The starting design is an antibody Fv directed at a DUF6876 domain-containing protein from Burkholderiales.

Target: MKKNAAELLGNLSQFIGSEHYYRLLPTFVVTDGLRYLMDNADCYWLAQLYGLHLSDVDFNQNPFTVLKFTRKNNGGIVNIEDGNGNLLVQQRLDYADFPFDEYRLYACWDGRYWVGMLVSEY

Starting design: VH: QVQLQQSGAELARPGASVKLSCKASGYIDTVEGISWVKQRTGQGLEWIGENYIIVDKVYHNEKFRGKATLTADKSSSTAYVQLSSLTSEDSAVYFCARLGYDPEKDYWGQGTLVTVSA VL: DVLMTQTPLSLPVSLGDQASISCRSSQSLSELLEISLVEWYLQKPGQSPKLLIYKVSNRHSGVPDRFSGSGSGTDFTLKISRVEAEDLGVYYCFQRHSPPLTFGGGTKLEIK

The predicted pose of the binder on its target:
Amino acid sequence: MKKNAAELLGNLSQFIGSEHYYRLLPTFVVTDGLRYLMDNADCYWLAQLYGLHLSDVDFNQNPFTVLKFTRKNNGGIVNIEDGNGNLLVQQRLDYADFPFDEYRLYACWDGRYWVGMLVSEY
Amino acid sequence: QVQLQQSGAELARPGASVKLSCKASGYIDTVEGISWVKQRTGQGLEWIGENYIIVDKVYHNEKFRGKATLTADKSSSTAYVQLSSLTSEDSAVYFCARLGYDPEKDYWGQGTLVTVSA
Amino acid sequence: DVLMTQTPLSLPVSLGDQASISCRSSQSLSELLEISLVEWYLQKPGQSPKLLIYKVSNRHSGVPDRFSGSGSGTDFTLKISRVEAEDLGVYYCFQRHSPPLTFGGGTKLEIK
Repeated sequence: MKKNAAELLGNLSQFIGSEHYYRLLPTFVVTDGLRYLMDNADCYWLAQLYGLHLSDVDFNQNPFTVLKFTRKNNGGIVNIEDGNGNLLVQQRLDYADFPFDEYRLYACWDGRYWVGMLVSEY
Repeated sequence: QVQLQQSGAELARPGASVKLSCKASGYIDTVEGISWVKQRTGQGLEWIGENYIIVDKVYHNEKFRGKATLTADKSSSTAYVQLSSLTSEDSAVYFCARLGYDPEKDYWGQGTLVTVSA
Repeated sequence: DVLMTQTPLSLPVSLGDQASISCRSSQSLSELLEISLVEWYLQKPGQSPKLLIYKVSNRHSGVPDRFSGSGSGTDFTLKISRVEAEDLGVYYCFQRHSPPLTFGGGTKLEIK
């Protein structure tokens, strides 16, 4: 049985840091918490989308980014912003199998990789 | 359900180029990449590279840089590989495959035979 | 590049035998990452490869439970508890840990 959104949010809030990092793309790794979200919400596509767009982001100018997912009908809009709310990338999706109507992730450049994480892990 | 339909067999002369196509039909999350895989007769599988069509990103196996050029047409959900400066070593079956991070959505095309006649 | 070395190259069996196929990577596939992205494929003549096992030990939908995968680090194994005629063909291990993505050299499972 798949966990409902409220139960999933409760479990996600327990991730406040990370001991392990999981490489998803050549320069993109994810934390324990983001890995948990990917596994329990079947949302590898969201993490992959984040990492793919980050390959075009100049980490010297924007070493911190925020991904914002907003549901639109059966799909959604993914915005990637800098830390000041300026839009860097917008991706529209015709279909998104995702348990939340709105959700945020962070990614930080650590000198070698973009590190994607839950907000609670920052 | 996603299916991958590949273009028909190619017969080419050395030095020519061919362009193979792989059309994805049916809707599924297209964030995951389309890979190309080479298999010479009676030999193993070699990954050529992958194209993430939605974001227009390509990752190449460096072994095939200059030999194989991966492109895509997002509006038709079609990926392409162009093989240039053909030699007999390019004679092979070329598969396209969706080898995404979610293996339950993995699919392989039927393969396209390329024969380079010296 | 991560080199995947399969053994044996040819595995002659009788139907009903157990079979075991080995794959060794040139680098640890659990280094930095806790996910091991090793897969096993079966390819029959004239067909495209078919996924059997993903993430080292998970069976793909519709794969019989006589197939099992195991391993970690550099050493991975595919086992078939009782070989059936439909199991004959060439088996490949495959790593998605780091680009370029690489296949093992293949193991031909065939009748003695």

Numbering is sequential along each chain. Binder residues are marked HC (heavy chain) or LC (light chain); unmarked residues are the target's. Every structure here is predicted, and every outcome is computed from the modelled interface, not measured.

HC Val31, HC Tyr52 and HC Val55 cover a helical patch formed by Leu49, Leu52 and His53, with HC Lys57 salt-bridging Asp56 nearby. HC Tyr27 rests on Tyr95 and HC Tyr101 on Tyr44, while LC CDR1 meets Tyr22, Arg23 and Arg35. Each design is made from, and compared with, the best so far, called the baseline.

## Design 1

Problem: LC Leu37, in CDR1, has no steady target contact. What does LC p.Leu37Glu do?

Solution: The modelled interface improves, and Glu is kept. It only grazes Arg23 and Arg35, but its negative charge probably suits these arginines. HC Asp102 also gains packing on Tyr44, while LC Leu33 leaves Tyr22.

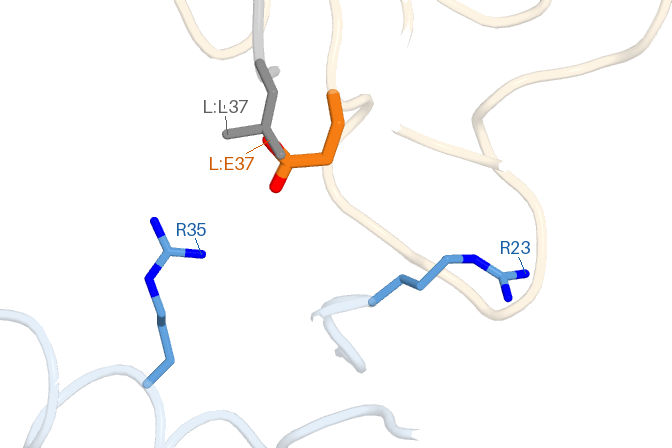
LC p.Leu37Glu near Arg23 and Arg35, with the old side chain gray, the new one orange and target residues blue. In every panel, a dashed line is a polar contact in that particular model; the text goes by what most predictions agree on, which may be fewer bonds.

## Design 2

Problem: HC Asp29 packs on Trp45, HC Lys57 touches Leu52 and salt-bridges Asp56, and LC Leu32 lacks steady contact. What follows from HC p.Asp29Lys + HC p.Lys57Ala + LC p.Leu32Val?

Solution: Predicted binding is sharply reduced, so the baseline stays. No reliable pose emerges. Alanine cannot pair with Asp56, a plausible cause, though the charge reversal at HC 29 could also matter.

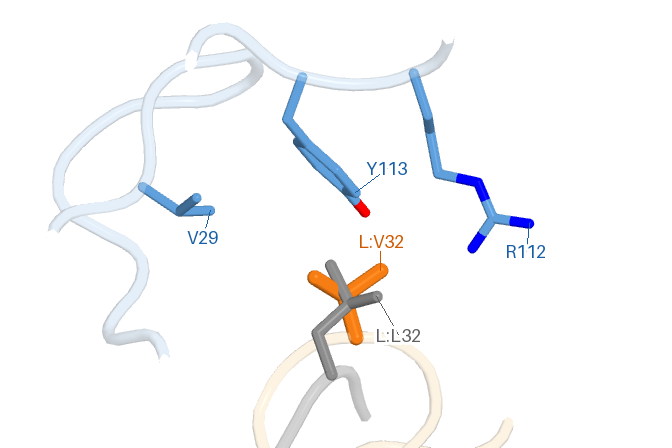
LC p.Leu32Val with Val29, Arg112 and Tyr113.

## Design 3

Problem: HC Glu32, in CDR1, brushes Tyr44 and Gln48. Does HC p.Glu32Gln matter?

Solution: Predicted binding is essentially unchanged, and Glu remains. The similarly sized amide packs on Gln48, suggesting that the charge contributes little in this baseline.

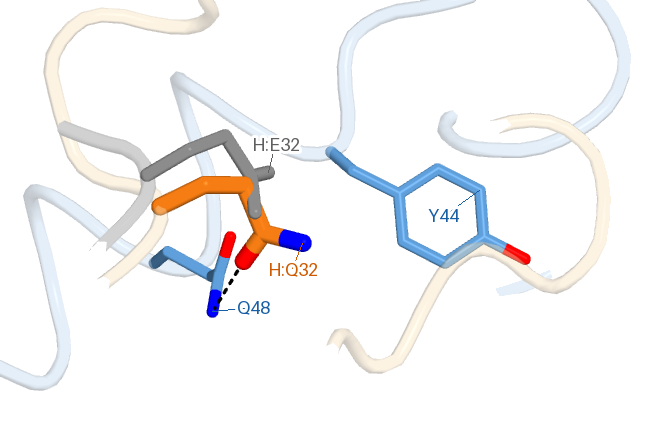
HC p.Glu32Gln beside Tyr44 and Gln48.

## Design 4

Problem: HC Tyr27 packs on Tyr95 and HC Val55 on Leu52; HC Ile54 grazes Gln91, and LC His97 makes a backbone hydrogen bond with Arg23. How does HC p.Tyr27Val + HC p.Ile54Tyr + HC p.Val55Ser + LC p.His97Lys fare?

Solution: The modelled interface deteriorates severely, and the set is dropped. The pose is too uncertain to read. Polar serine against Leu52 and a positive charge near Arg23 are both suspects.

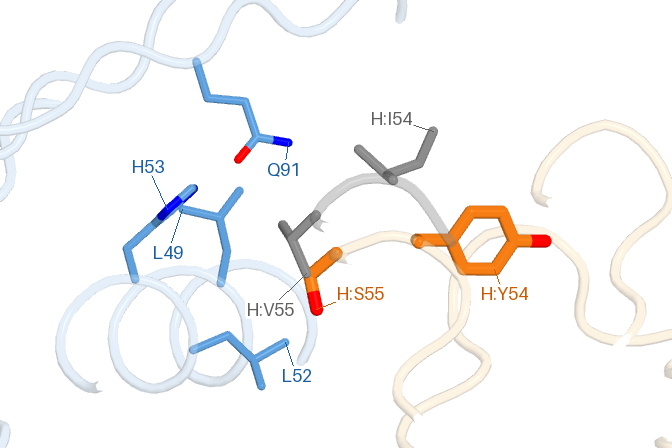
HC p.Ile54Tyr + HC p.Val55Ser with Leu49, Leu52, His53 and Gln91.

## Design 5

Problem: HC Tyr52 packs on Leu52, LC Glu31 salt-bridges Arg112, and LC Leu33 skims Glu19, His20 and Tyr21. What comes of HC p.Tyr52Phe + LC p.Glu31Asp + LC p.Leu33Tyr?

Solution: Predicted binding is improved, giving a new baseline. LC Tyr33 packs on Tyr21, Val29 and Tyr113 and hydrogen-bonds to Asp110. HC Phe52 retains Leu52, while LC Asp31 loses the bridge and grazes Tyr113. A ring with a hydroxyl seems well suited to this aromatic patch with an acidic edge, although the tyrosine is not tested alone.

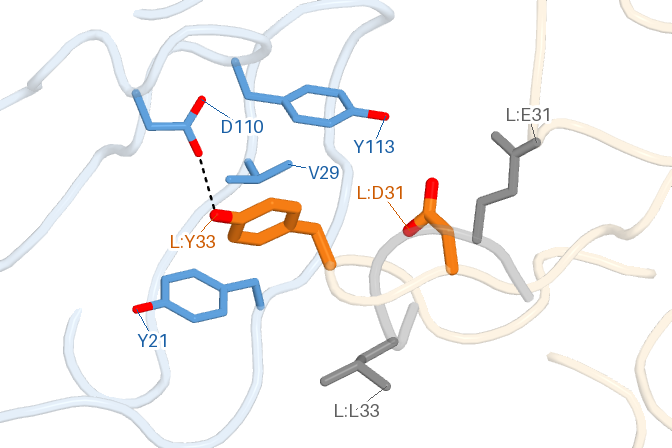
LC p.Glu31Asp + LC p.Leu33Tyr with Tyr21, Val29, Asp110 and Tyr113, the old binder laid onto the new pose.

## Design 6

Problem: HC Tyr27 now lies on Leu93 and HC Val31 on Trp45, and LC Asp31 brushes Tyr113. What is the effect of HC p.Tyr27Trp + HC p.Val31Ile + LC p.Asp31Gly?

Solution: The modelled interface deteriorates, and none is retained. HC Trp27 reaches Trp45, Tyr95 and Ala96, HC Ile31 stays on Trp45, and LC Gly31 has no steady contact. The contacts do not explain the decline; glycine may loosen its loop.

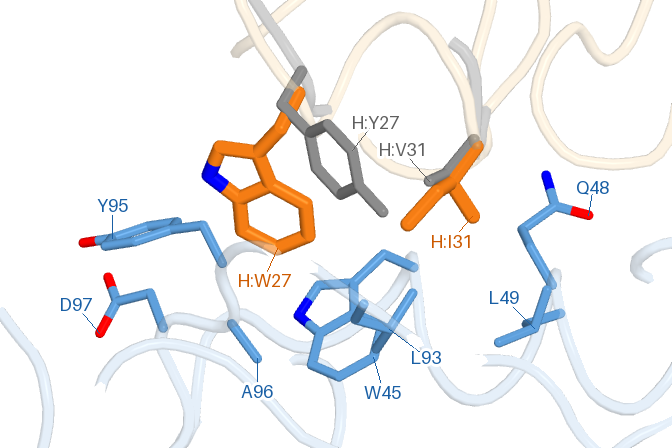
HC p.Tyr27Trp + HC p.Val31Ile around Trp45, Leu93, Tyr95 and Ala96.

## Design 7

Problem: HC Tyr27 touches Leu93, HC Phe52 touches Leu52, and HC Tyr101 touches Leu24. LC Tyr33 sits on Tyr21, Val29 and Tyr113, bonded to Asp110. What about HC p.Tyr27Arg + HC p.Phe52Gln + HC p.Tyr101Leu + LC p.Tyr33Phe?

Solution: The baseline stands, as predicted binding is reduced. HC Gln52 and HC Leu101 keep their partners, the latter adding Gln48, but HC Arg27 disengages. LC Phe33 holds only Tyr21. Without a hydroxyl it cannot bond to Asp110, which may be part of the cost.

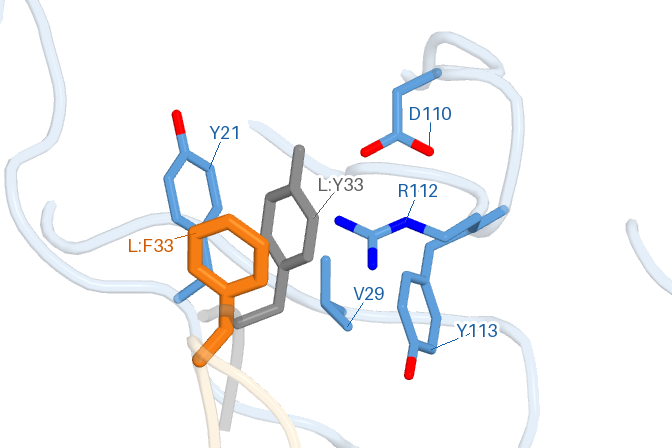
LC p.Tyr33Phe among Tyr21, Val29, Asp110 and Tyr113.

## Design 8

Problem: LC Glu34 salt-bridges Arg23, LC Ser98 grazes it, and LC Pro99 packs on Pro26. What does LC p.Glu34Asp + LC p.Ser98Asp + LC p.Pro99Arg change?

Solution: Predicted binding stays level, so the baseline is retained. LC Asp34 still packs on Arg23, but the salt bridge passes to LC Asp98; LC Arg99 stays on Pro26. One ion pair apparently substitutes for another.

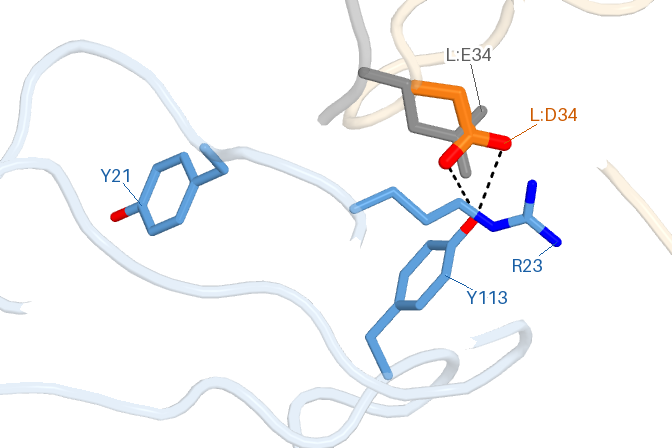
LC p.Glu34Asp near Tyr21, Arg23 and Tyr113.

## Design 9

Problem: HC Ile28 has no steady partner, HC Tyr59 skims Pro26, Leu52 and Ser55, and LC Ile35 packs on Tyr22. How does HC p.Ile28Val + HC p.Tyr59Lys + LC p.Ile35Thr compare?

Solution: The modelled interface is about the same, and nothing carries forward. HC Val28 and LC Thr35 lack steady contact, HC Lys59 brushes Ser55, and HC Lys57 picks up His53. The lost contacts seem minor or compensated.

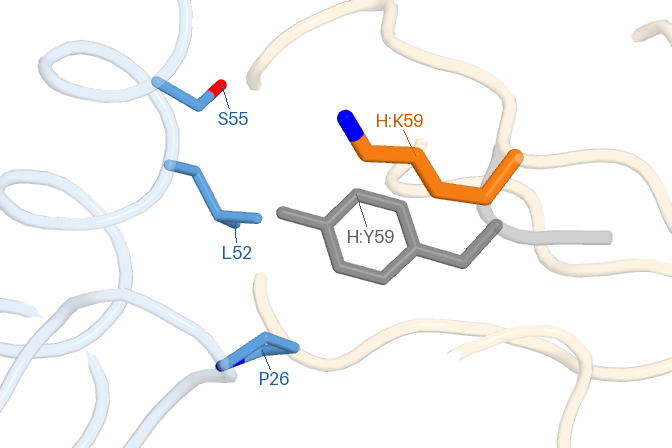
HC p.Tyr59Lys with Pro26, Leu52 and Ser55.

## Design 10

Problem: HC Asp102, in CDR3, packs on Tyr44 close to Asp42. LC Leu32 has no steady contact, LC Ile35 touches Tyr22, and LC His97 makes a backbone hydrogen bond with Arg23. What results from HC p.Asp102Tyr + LC p.Leu32Pro + LC p.Ile35Lys + LC p.His97Gln?

Solution: The modelled interface improves, and all four are adopted. HC Tyr102 keeps Tyr44 and hydrogen-bonds to Asp39, plausibly trading repulsion between acids for attraction. HC Glu32 also bonds to Tyr44. LC Gln97 packs on Arg23, LC Lys35 grazes it, and LC Pro32 remains free. Credit cannot be divided among them.

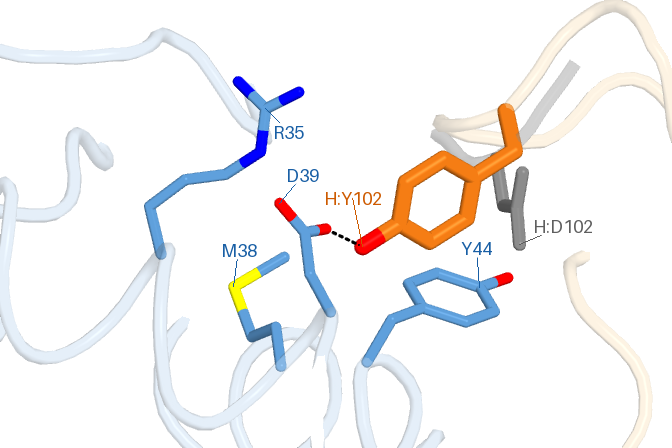
HC p.Asp102Tyr with Arg35, Met38, Asp39 and Tyr44.

## Design 11

Problem: HC Tyr27 touches Tyr95, HC Ile54 engages Gln91 and Leu93, and HC Lys57 holds Leu52 and Asp56. HC Tyr101 packs on Arg23, Leu24, Met38 and Arg35, hydrogen-bonding to the last. What happens with HC p.Tyr27Phe + HC p.Ile54Val + HC p.Lys57Tyr + HC p.Tyr101Glu?

Solution: Predicted binding is greatly reduced; the set is discarded. HC Phe27 and HC Glu101 lose steady contact, HC Val54 only skims Gln91, and HC Tyr57 only skims Ser55 and Asp56. HC Glu32 also leaves Tyr44. Losing both the salt bridge and broad aromatic packing probably contributes.

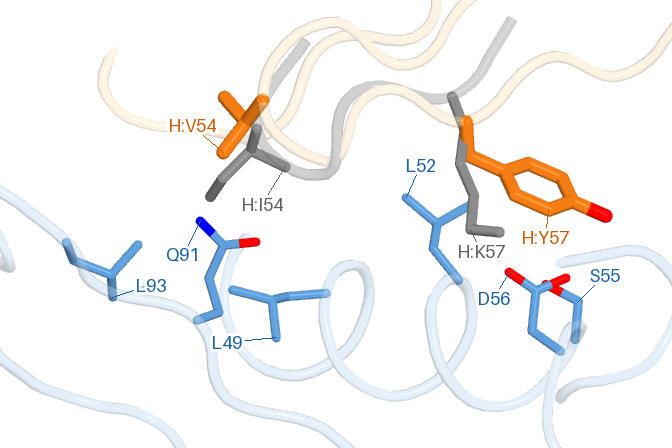
HC p.Ile54Val + HC p.Lys57Tyr with Leu52, Ser55, Asp56, Gln91 and Leu93.

## Design 12

Problem: HC Tyr27 again starts on Tyr95, HC Lys57 on Leu52 and Asp56, and HC Tyr101 on Arg23, Leu24, Arg35 and Met38. How does HC p.Tyr27His + HC p.Lys57Thr + HC p.Tyr101His perform?

Solution: Here the modelled interface deteriorates, and the baseline holds. HC His27 and HC Thr57 disengage. HC His101 packs on Leu24 and bonds to its backbone, but the smaller ring covers less. Both this and the missing salt bridge could matter.

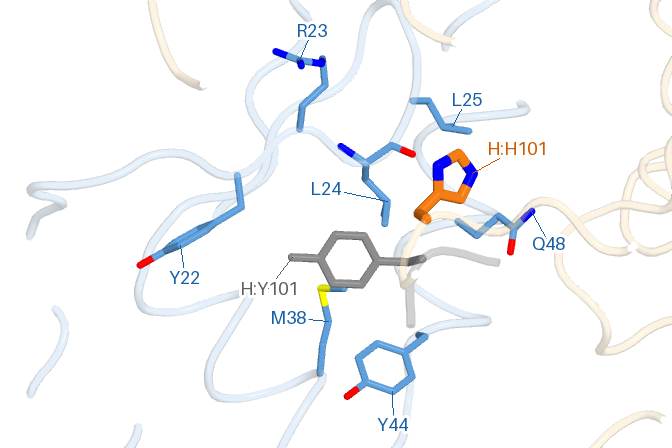
HC p.Tyr101His with Arg23, Leu24 and Met38.

## Design 13

Problem: HC Val31 in CDR1, and HC Gly100 and HC Pro103 in CDR3, currently lack steady contacts. What does HC p.Val31Tyr + HC p.Gly100Ser + HC p.Pro103Asp do?

Solution: Predicted binding is improved, and this becomes the baseline. HC Tyr31 packs on Trp45 and Leu49 and makes a backbone hydrogen bond with Gln48, while HC Phe52 gains Leu25. The larger ring likely bridges a gap to the helix, though the CDR3 mutations, still without contacts, may reshape their loop.

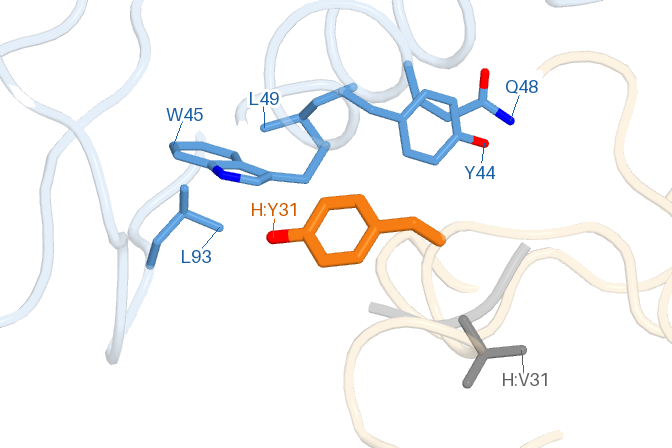
HC p.Val31Tyr against Trp45, Gln48 and Leu49, the old binder laid onto the new pose.

## Design 14

Problem: HC Tyr31 engages Trp45, Gln48 and Leu49, and HC Glu32 bonds to Tyr44. LC Tyr33 holds Tyr21, Val29, Asp110 and Tyr113, and LC Glu34 holds Tyr22 and Arg23. What follows from HC p.Tyr31Ile + HC p.Glu32Ser + LC p.Tyr33Pro + LC p.Glu34Tyr?

Solution: With predicted binding reduced, the baseline stays. HC Ile31 loses the helix, HC Ser32 shifts to Gln48, and LC Pro33 merely brushes Arg112. LC Tyr34 takes over Tyr21, Val29 and Tyr113 but not the Asp110 bond, apparently too little to offset the losses.

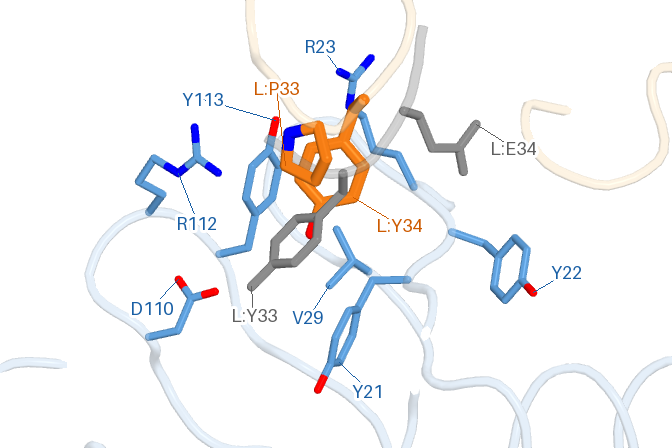
LC p.Tyr33Pro + LC p.Glu34Tyr with Tyr21, Arg23, Val29, Asp110 and Tyr113.

## Design 15

Problem: LC Leu101, in CDR3, makes no steady contact. What is the effect of LC p.Leu101Phe?

Solution: Predicted binding is effectively unchanged, so Leu stays. The ring only grazes Pro26, presumably too lightly to matter.

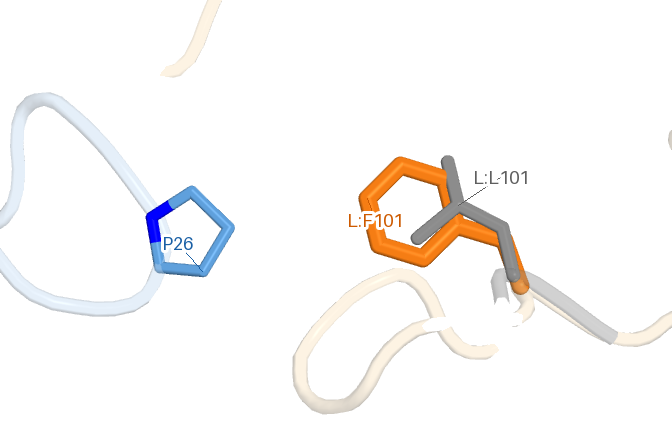
LC p.Leu101Phe near Pro26.

## Design 16

Problem: LC Pro99 packs on Pro26; HC Glu104, LC Val38 and LC Leu101 have no steady partners. How does HC p.Glu104His + LC p.Val38Leu + LC p.Pro99Tyr + LC p.Leu101Phe fare?

Solution: The modelled interface improves, and the set is kept. LC Tyr99 and LC Phe101 both pack on Pro26, and aromatic faces generally suit proline. Since LC Phe101 alone makes no clear difference, the gain seems to need its companions, possibly including HC His104 and LC Leu38, which lack steady target contact.

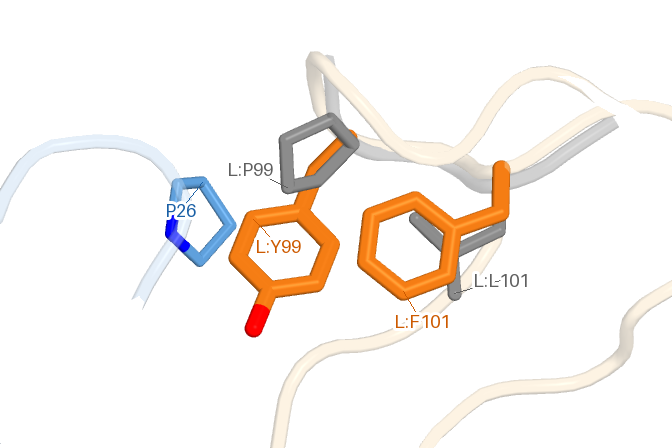
LC p.Pro99Tyr + LC p.Leu101Phe around Pro26.

## What the predictions favor

Design 16 is the best overall, with a confidently modelled interface and predicted binding far better than the start.

Final design: VH: QVQLQQSGAELARPGASVKLSCKASGYIDTYEGISWVKQRTGQGLEWIGENFIIVDKVYHNEKFRGKATLTADKSSSTAYVQLSSLTSEDSAVYFCARLSYYDHKDYWGQGTLVTVSA VL: DVLMTQTPLSLPVSLGDQASISCRSSQSLSDPYEKSELEWYLQKPGQSPKLLIYKVSNRHSGVPDRFSGSGSGTDFTLKISRVEAEDLGVYYCFQRQSYPFTFGGGTKLEIK

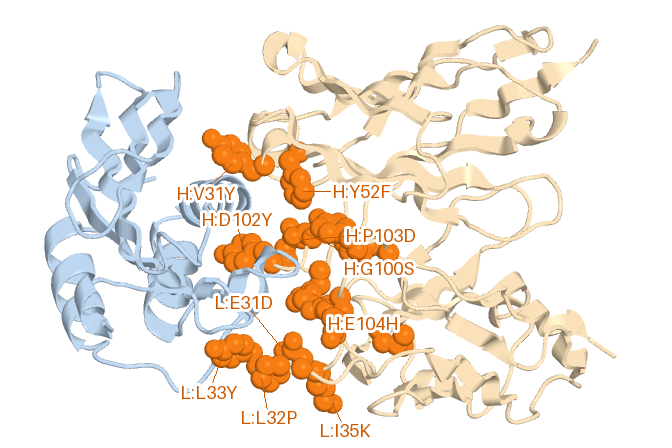
The final complex, target pale blue and binder pale orange, with side chains that differ from the start as orange spheres.

The predictions favor aromatic rings on the target's hydrophobic patches: HC Tyr31 on Trp45 and Leu49, HC Phe52 with HC Val55 on Leu52, HC Tyr101 along Arg23 to Pro26, and LC Tyr99 with LC Phe101 on Pro26. Tyrosine especially suits sites with an acid beside the packing surface, as with LC Tyr33 at Asp110 and HC Tyr102 at Asp39. Complementary charges complete the interface: LC Asp31 and LC Glu37 face Arg23, and HC Lys57 faces Asp56.

The predictions argue against an acid near Asp42, removing HC Lys57, or replacing the tyrosines at HC 31, HC 101 and LC 33. Every design replacing HC Tyr27 also fares worse, although it is not among the final contacts. These cautions all come from combined mutations, so each position's individual share remains an inference.